# Tuning a minibinder against DNA protection during starvation protein 2

The target is DNA protection during starvation protein 2 from Bacteroidota.

Target sequence: MKPDLGITQKNLTAVHKILNGVLADGNILYIKLRKFHWNLSGDNFMELHLLFEDQYTQVGEAVDEVAERISTLGGTAIGTSIEFAKESQLKETPGKVPDTQGMLKELVADHETIVKSLRDNLDKVEEDHNDAGTADFLNGLMQEHEKMAWKLRKYFKES

Starting binder: MTIEEALAELKAAIKSGQGQEIAKELLLKYFLEGDKENFAKVMRELMKKDFVPDFTIADLLKEQQ

Co-folded model of the target and the binder:
């Protein structure tokens, strides 16, 4: 049964596509956080091991909420590793494990990429697709990623 | 002191503005004792409250040379 939510099917289809892109980014970030969590070493191992675990747990919960939002709007969430890799803008590096500073740099960049994408997409869903509810949802997710990036920056050895 | 008492002290210290000092004391204590479980419990409480330590264990150990 298709929902009757006061949004055209054309606009719902556009929102579903945007949300599936967000879902893909979240799943790839989840995988990267787990990879780095497994392969951490160095001076701040205990703190960062726990921080990466906290972040992939939070990201895992967030991707579940994205998938449920898609379903709530009558869409189908993508759900295979092949789809996530194809639809995500995040880069993976098979066979390579950076040192701790490299891990932090990469994760901060990934969160920032997601933040910029969410900022653009929340404007689109509200202004172009008549979906203020999804704009509010994306705004909350953007703030979560901003905070996660802020916590990671604390462990950089820079000014 | 039990972990429950330590976490209660930490929660109170965060509310009173002394969270950095108590977090430092507890994390260093459990690190030096090799108590990975209680170290993790303190870190999880800090993350739950969005409290970010202004220190790292590595830096504290360097101060002792």

Every structure and binding outcome here is a computer prediction, with nothing measured at the bench.

## Helix 4 and its neighbors

Step 1 makes I57V and D59E in the starting binder, and comes out ahead in the prediction. In helix 4, Val57 keeps the backbone hydrogen bond to target Glu47, though it loses the packing that isoleucine had there. Binder Asp59 had no lasting contact, whereas the longer Glu59 forms a salt bridge with target Lys157. Binder Lys62 also pairs with target Asp43, so better charge matching may explain the gain. This design becomes the template for further mutations.

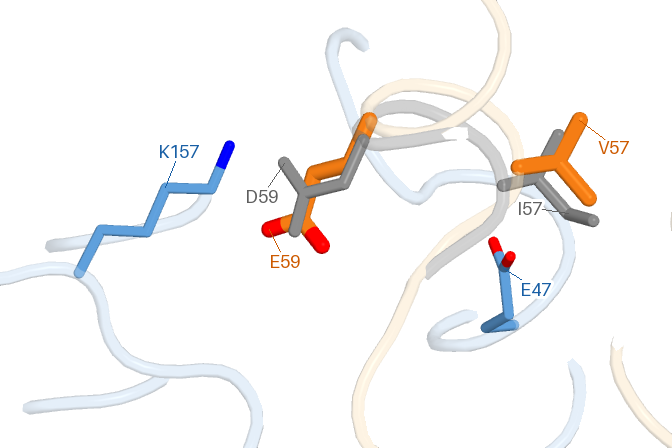
I57V and D59E beside target Glu47 and Lys157, with old side chains in gray, new ones in orange and target residues in blue. Here and below, any dashes link polar atoms that lie close in one sampled model; the text follows the consensus of the predictions, so the two can differ.

In step 2, F39I with K62Y is computed to be strongly unfavorable, and the model cannot place the binder reliably. The template's Phe39, in helix 3, lies against target Met46, Glu47 and Leu50, a patch that isoleucine may be too small to cover. Tyrosine at binder position 62 also lacks the charge to pair with target Asp43. Either loss could be responsible.

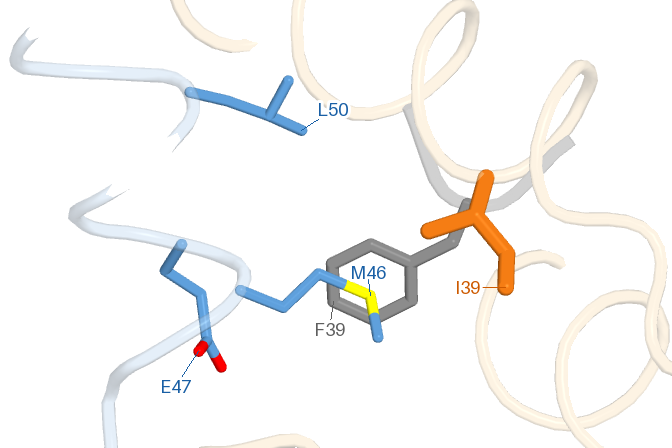
F39I with target Met46, Glu47 and Leu50.

Step 3 combines F31S, K36V and T56N and falls far behind in the prediction, with no dependable bound structure. In the template, Phe31 of helix 2 rests on target Met46, which Lys36 of helix 3 only grazes. Binder Thr56, in the loop before helix 4, hydrogen-bonds to target Asn44 and touches Glu47 and Tyr155. Serine and asparagine offer less nonpolar surface than the residues they replace, which may weaken both spots.

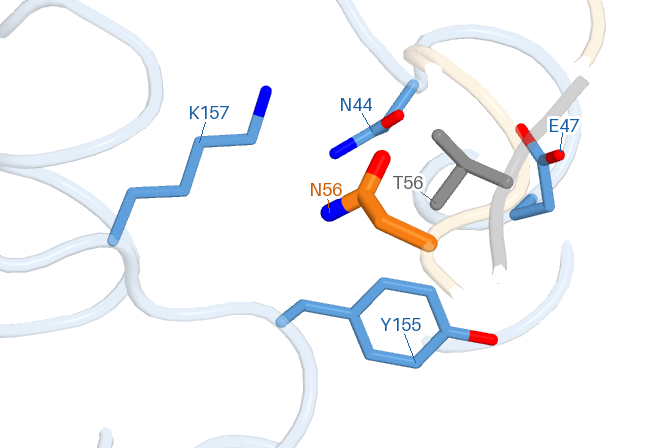
T56N laid onto the template's pose, near target Asn44, Glu47, Tyr155 and Lys157.

R44F and A58F, in step 4, are together computed to be very unfavorable. The binding mode becomes uncertain, leaving only the old contacts as a guide. Phenylalanine cannot replace the salt bridge from binder Arg44, in helix 3, to target Glu53. Binder Ala58 just brushes target Asn44, and a ring there may crowd the target's polar loop.

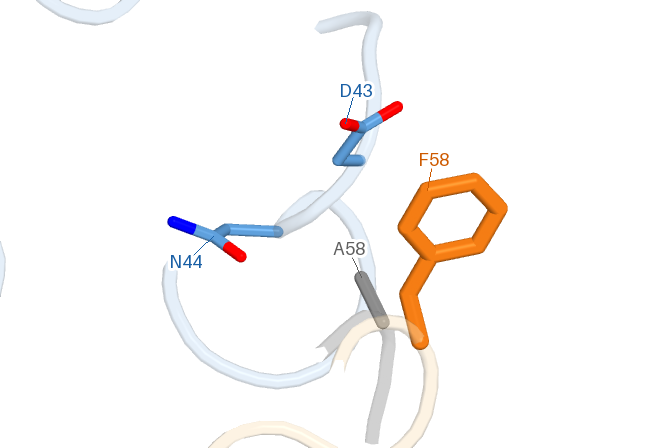
A58F next to target Asp43 and Asn44.

## Helix 3 and the loop that follows

Step 5 brings K36R, M43F and E45V into helix 3, a set computed to be favorable. Binder Met43 touched target Glu47 and Leu50, and Phe43 extends that coverage to Leu51. Arg36 sits more fully against target Met46 than lysine did, while binder position 45 stays out of steady contact. The binder's salt bridges from Glu59 and Lys62 drop out of this model, so improved nonpolar packing is the likelier explanation, though no mutation is isolated. All three enter the template.

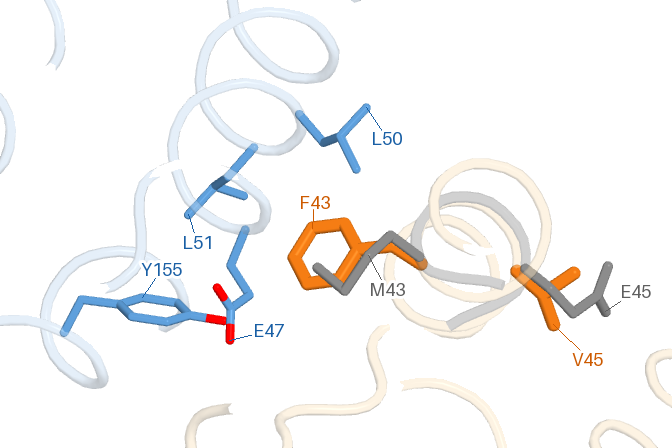
M43F and E45V, shown with target Glu47, Leu50, Leu51 and Tyr155.

The prediction puts step 6, D50V with V52Y, far behind, and gives it no trustworthy pose. Both mutations lie in the loop after the binder's helix 3. Asp50 formed salt bridges with target Lys147 and Lys151, which valine cannot do. Binder Val52 nestled against target Trp150 and Lys154, where tyrosine may be too bulky.

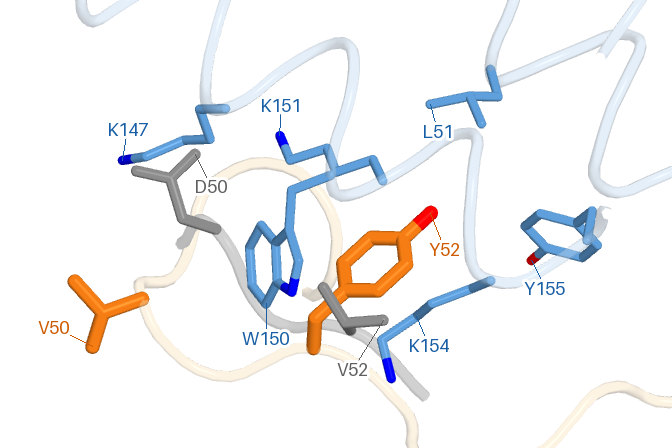
V52Y and D50V among target Leu51, Lys147, Trp150, Lys151, Lys154 and Tyr155.

Step 7 tries F31R, D50Y and P53W, with a heavily unfavorable computed result. Binder Arg31 still reaches target Met46. In the binder's loop, Trp53 trades proline's backbone hydrogen bond to target Lys154 for contact with Lys151 and a hydrogen bond to Tyr155. Tyr50, however, loses aspartate's salt bridges and only skims target Lys151, and binder Thr56 loses its hydrogen bond to target Asn44. The new aromatic contacts apparently cannot make up for these losses.

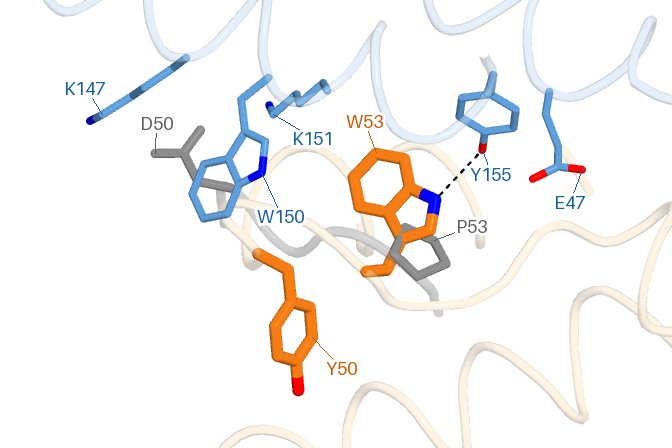
P53W and D50Y with target Glu47, Lys147, Trp150, Lys151 and Tyr155.

With R36H, R44L and V57N, step 8 comes out a long way behind in the prediction, and its placement is unresolved. Leucine removes the charge that binder Arg44 offered target Glu53. Histidine has less reach than binder Arg36 had toward target Met46. Binder Val57 met target Glu47 through both backbone and packing, and asparagine, a poor helix former, might disturb that arrangement.

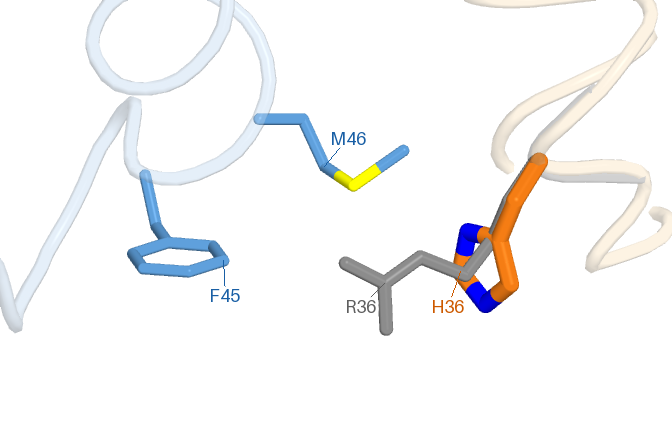
R36H overlaid on the template's pose, beside target Phe45 and Met46.

Step 9 makes F43L and F55L, and is computed to be sharply unfavorable, without a credible docked arrangement. Leucine may underfill the space binder Phe43 occupies against target Glu47, Leu50 and Leu51. The binder's loop residue Phe55 hardly meets target Lys154, but could be supporting the binder's own fold, so the blame cannot be assigned.

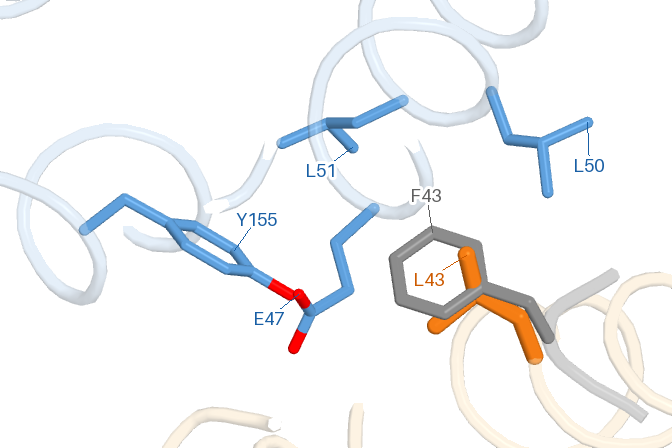
F43L facing target Glu47, Leu50, Leu51 and Tyr155.

## Around the target's Met46 and Leu50

F31Y and R36L bring step 10 out ahead in the prediction. Both binder positions touch target Met46 before and after, and an aromatic ring and a leucine are natural partners for methionine. Elsewhere, binder Val52 picks up target Lys151 and Ala58 settles against target Asp43, while a few contacts fade, including the backbone hydrogen bond from binder Pro53. These shifts do not clearly explain the gain. The template takes both mutations.

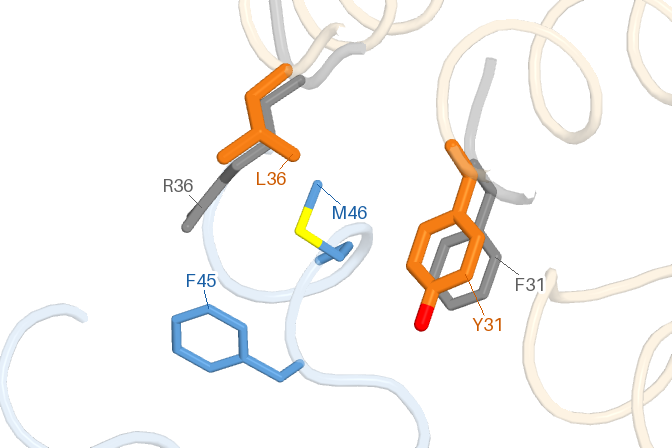
R36L and F31Y near target Phe45 and Met46.

Step 11, carrying Y31F, R44D and A58E, is computed to be highly unfavorable. Binder Asp44 gives up the salt bridge to target Glu53 and sits near target Asp54. Binder Glu58 hydrogen-bonds to the backbone of target Asn44, but also brings its charge close to Asp43. Repulsion from this acidic surface is a plausible cause, despite a new salt bridge from binder Lys48 to target Asp54. Binder Phe31 also has only faint contact with target Met46, although phenylalanine served in earlier templates.

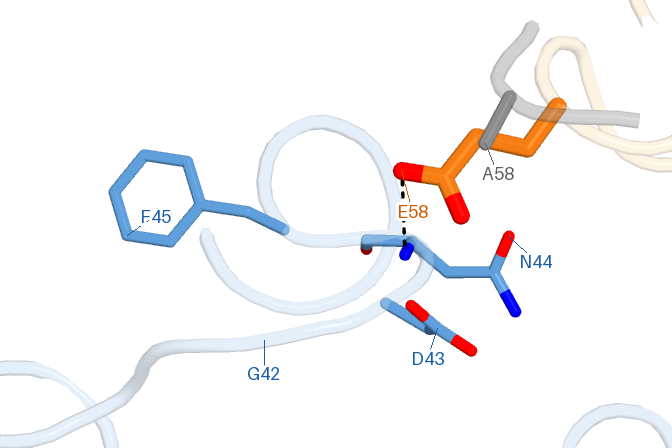
A58E alongside target Gly42, Asp43, Asn44 and Phe45.

In step 12, F39W plus M47R trails by a wide margin in the prediction, and the model settles on no convincing complex. Tryptophan may overfill the spot binder Phe39 holds against target Met46 and Leu50. Binder Met47, in helix 3, touched target Leu51 and Asp54 and made a backbone hydrogen bond to Lys151. Arginine could in principle pair with that aspartate, but would also put a positive charge near the leucine and lysine.

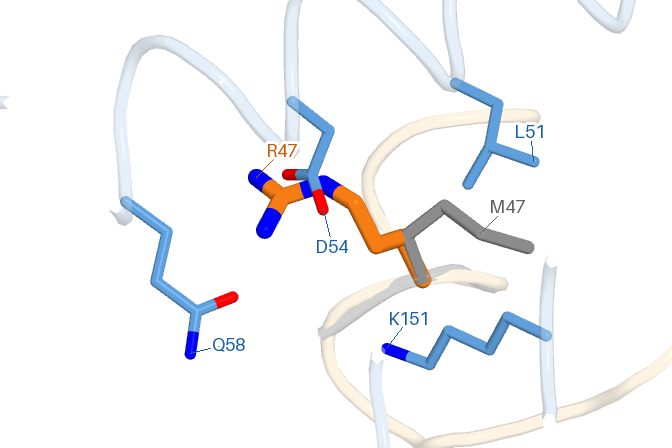
M47R placed on the template's pose, with target Leu51, Asp54, Gln58 and Lys151.

For step 13, L36V and F43Y, the computed effect is strongly unfavorable. Binder Tyr43 keeps the ring's contacts with target Glu47, Leu50 and Leu51, and even adds a hydrogen bond to Tyr155. The shorter Val36 scarcely reaches target Met46, and binder Val52 loses target Lys151. The contacts hardly account for so large a drop. One possibility is that burying the hydroxyl costs more than its hydrogen bond returns.

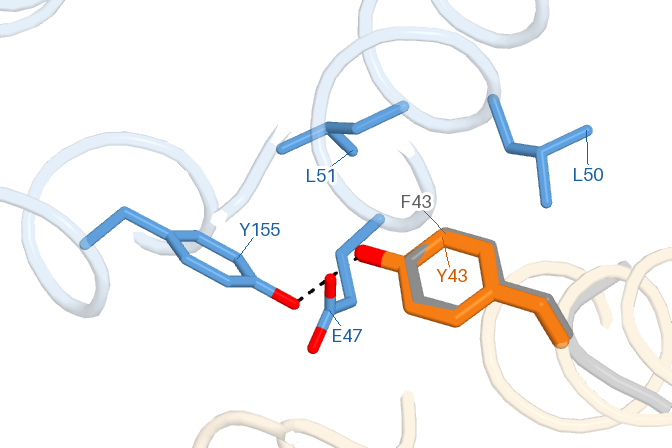
F43Y with target Glu47, Leu50, Leu51 and Tyr155.

Step 14 introduces K29G, L36R and K41A and comes out ahead in the prediction. Binder positions 29, in helix 2, and 41, in helix 3, have no persistent target contact before or after. Arg36 touches target Met46 more lightly than leucine did, so the contacts do not explain the improvement. An indirect effect on the binder's shape or charge is possible. This variant is the new template.

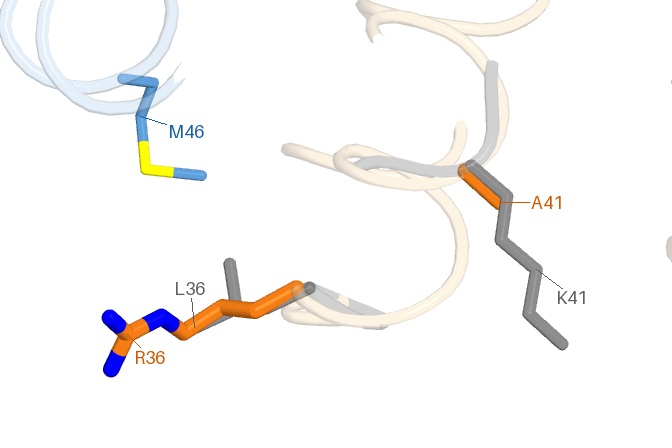
L36R and K41A, shown with target Met46.

## The target's Trp150 to Tyr155 stretch and the helix beside it

A40P with V52I, in step 15, is computed to be unfavorable. Binder Pro40 touches target Leu50 as alanine did, but proline lacks a backbone NH and may strain helix 3. Binder Ile52 keeps valine's contacts with target Trp150, Lys151 and Lys154 while losing Tyr155, so the extra carbon seems to buy nothing.

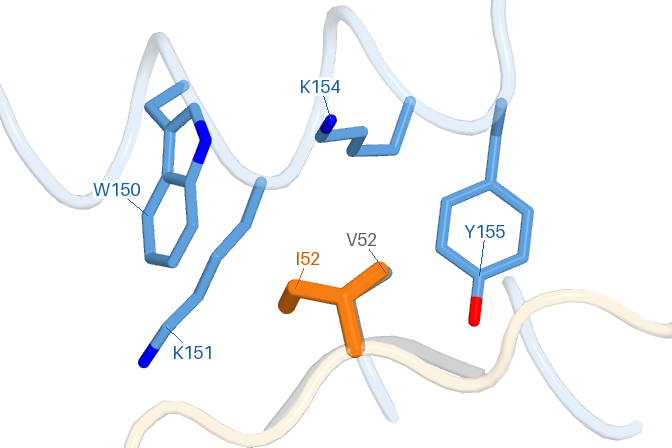
V52I against target Trp150, Lys151, Lys154 and Tyr155.

Step 16 joins R44I, V52I and P53M and lands far behind in the prediction. Binder Ile44 makes no steady contact where arginine paired with target Glu53. Ile52 loses target Lys151 and Tyr155, and Met53, much like proline, meets the target only glancingly. Binder Lys62 also lets go of target Asp43, a pairing the template had regained. The missing salt bridges may be why this drop exceeds that of step 15, which shares V52I.

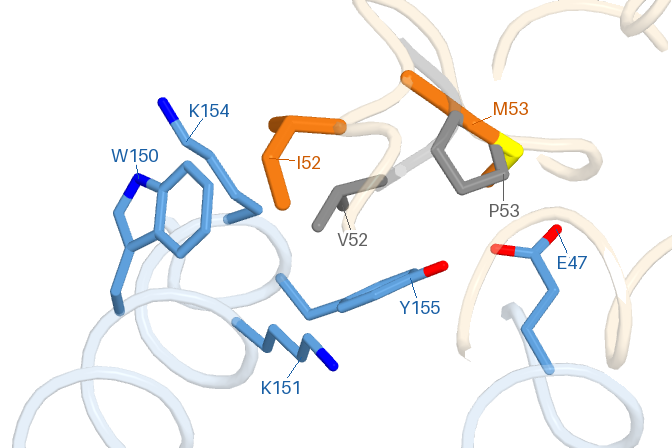
V52I and P53M near target Glu47, Trp150, Lys151, Lys154 and Tyr155.

The F43Y, R44K and T56V combination of step 17 is computed to be very unfavorable. Binder Lys44 keeps the positive charge yet fails to hold target Glu53, suggesting that arginine's reach and shape matter. Val56 lacks threonine's hydroxyl, loses target Asn44 and Glu47, and lies against Lys154 and Tyr155. Binder Tyr43 loses target Leu51 and makes no hydrogen bond to Tyr155 this time. The template stays unchanged.

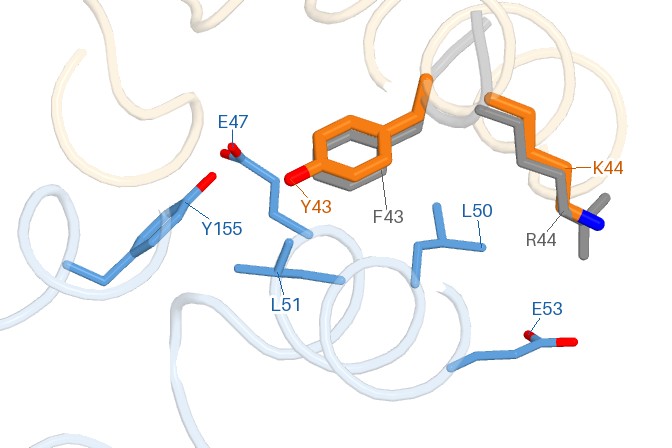
F43Y and R44K with target Glu47, Leu50, Leu51, Glu53 and Tyr155.

## What the target asks of a binder

The best design is that of step 14, carrying K29G, F31Y, K36R, K41A, M43F, E45V, I57V and D59E. It is predicted to be far ahead of the start, with a confidently modelled interface.

Final binder: MTIEEALAELKAAIKSGQGQEIAKELLLGYYLEGDRENFAAVFRVLMKKDFVPDFTVAELLKEQQ

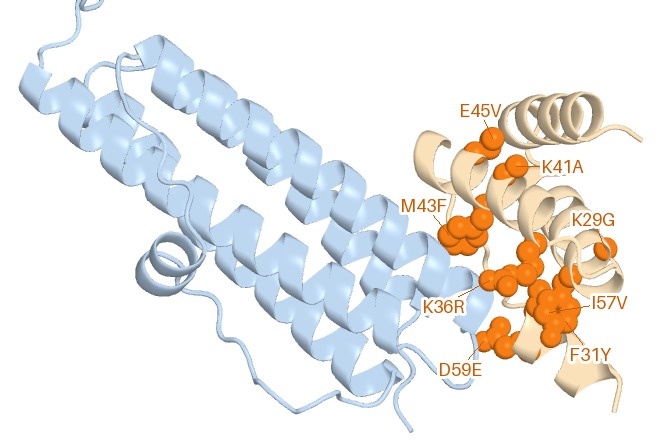
The whole final complex, with the target in pale blue, the binder in pale orange and side chains that differ from the start as orange spheres.

Every step changes several residues, so preferences at individual positions are inferences. The predictions favor a fitted, largely nonpolar center over target Met46, Glu47, Leu50 and Leu51, built from binder Tyr31, Phe39, Ala40, Phe43 and Met47. Binder position 36 accepts arginine or leucine. In the binder's loop, a compact Val52 suits target Trp150, Lys151, Lys154 and Tyr155.

Around that center, the predictions favor matched polar partners. Binder Arg44 pairs with target Glu53, Asp50 with target Lys147 and Lys151, and Thr56 with target Asn44. Every variant replacing one of these falls far behind. In helix 4, the backbone of Val57 bonds to target Glu47, and Ala58 fits beside target Asp43. The binder's Glu59 and Lys62 pair with target Lys157 and Asp43 respectively, though these links come and go between models.

The predictions argue against acidic residues at binder positions 44 and 58, proline within helix 3, replacing Phe39, putting leucine or tyrosine at 43, and enlarging Val52 or Ala58. They favor keeping the existing fit and charge pairs over adding bulk or an extra hydrogen bond.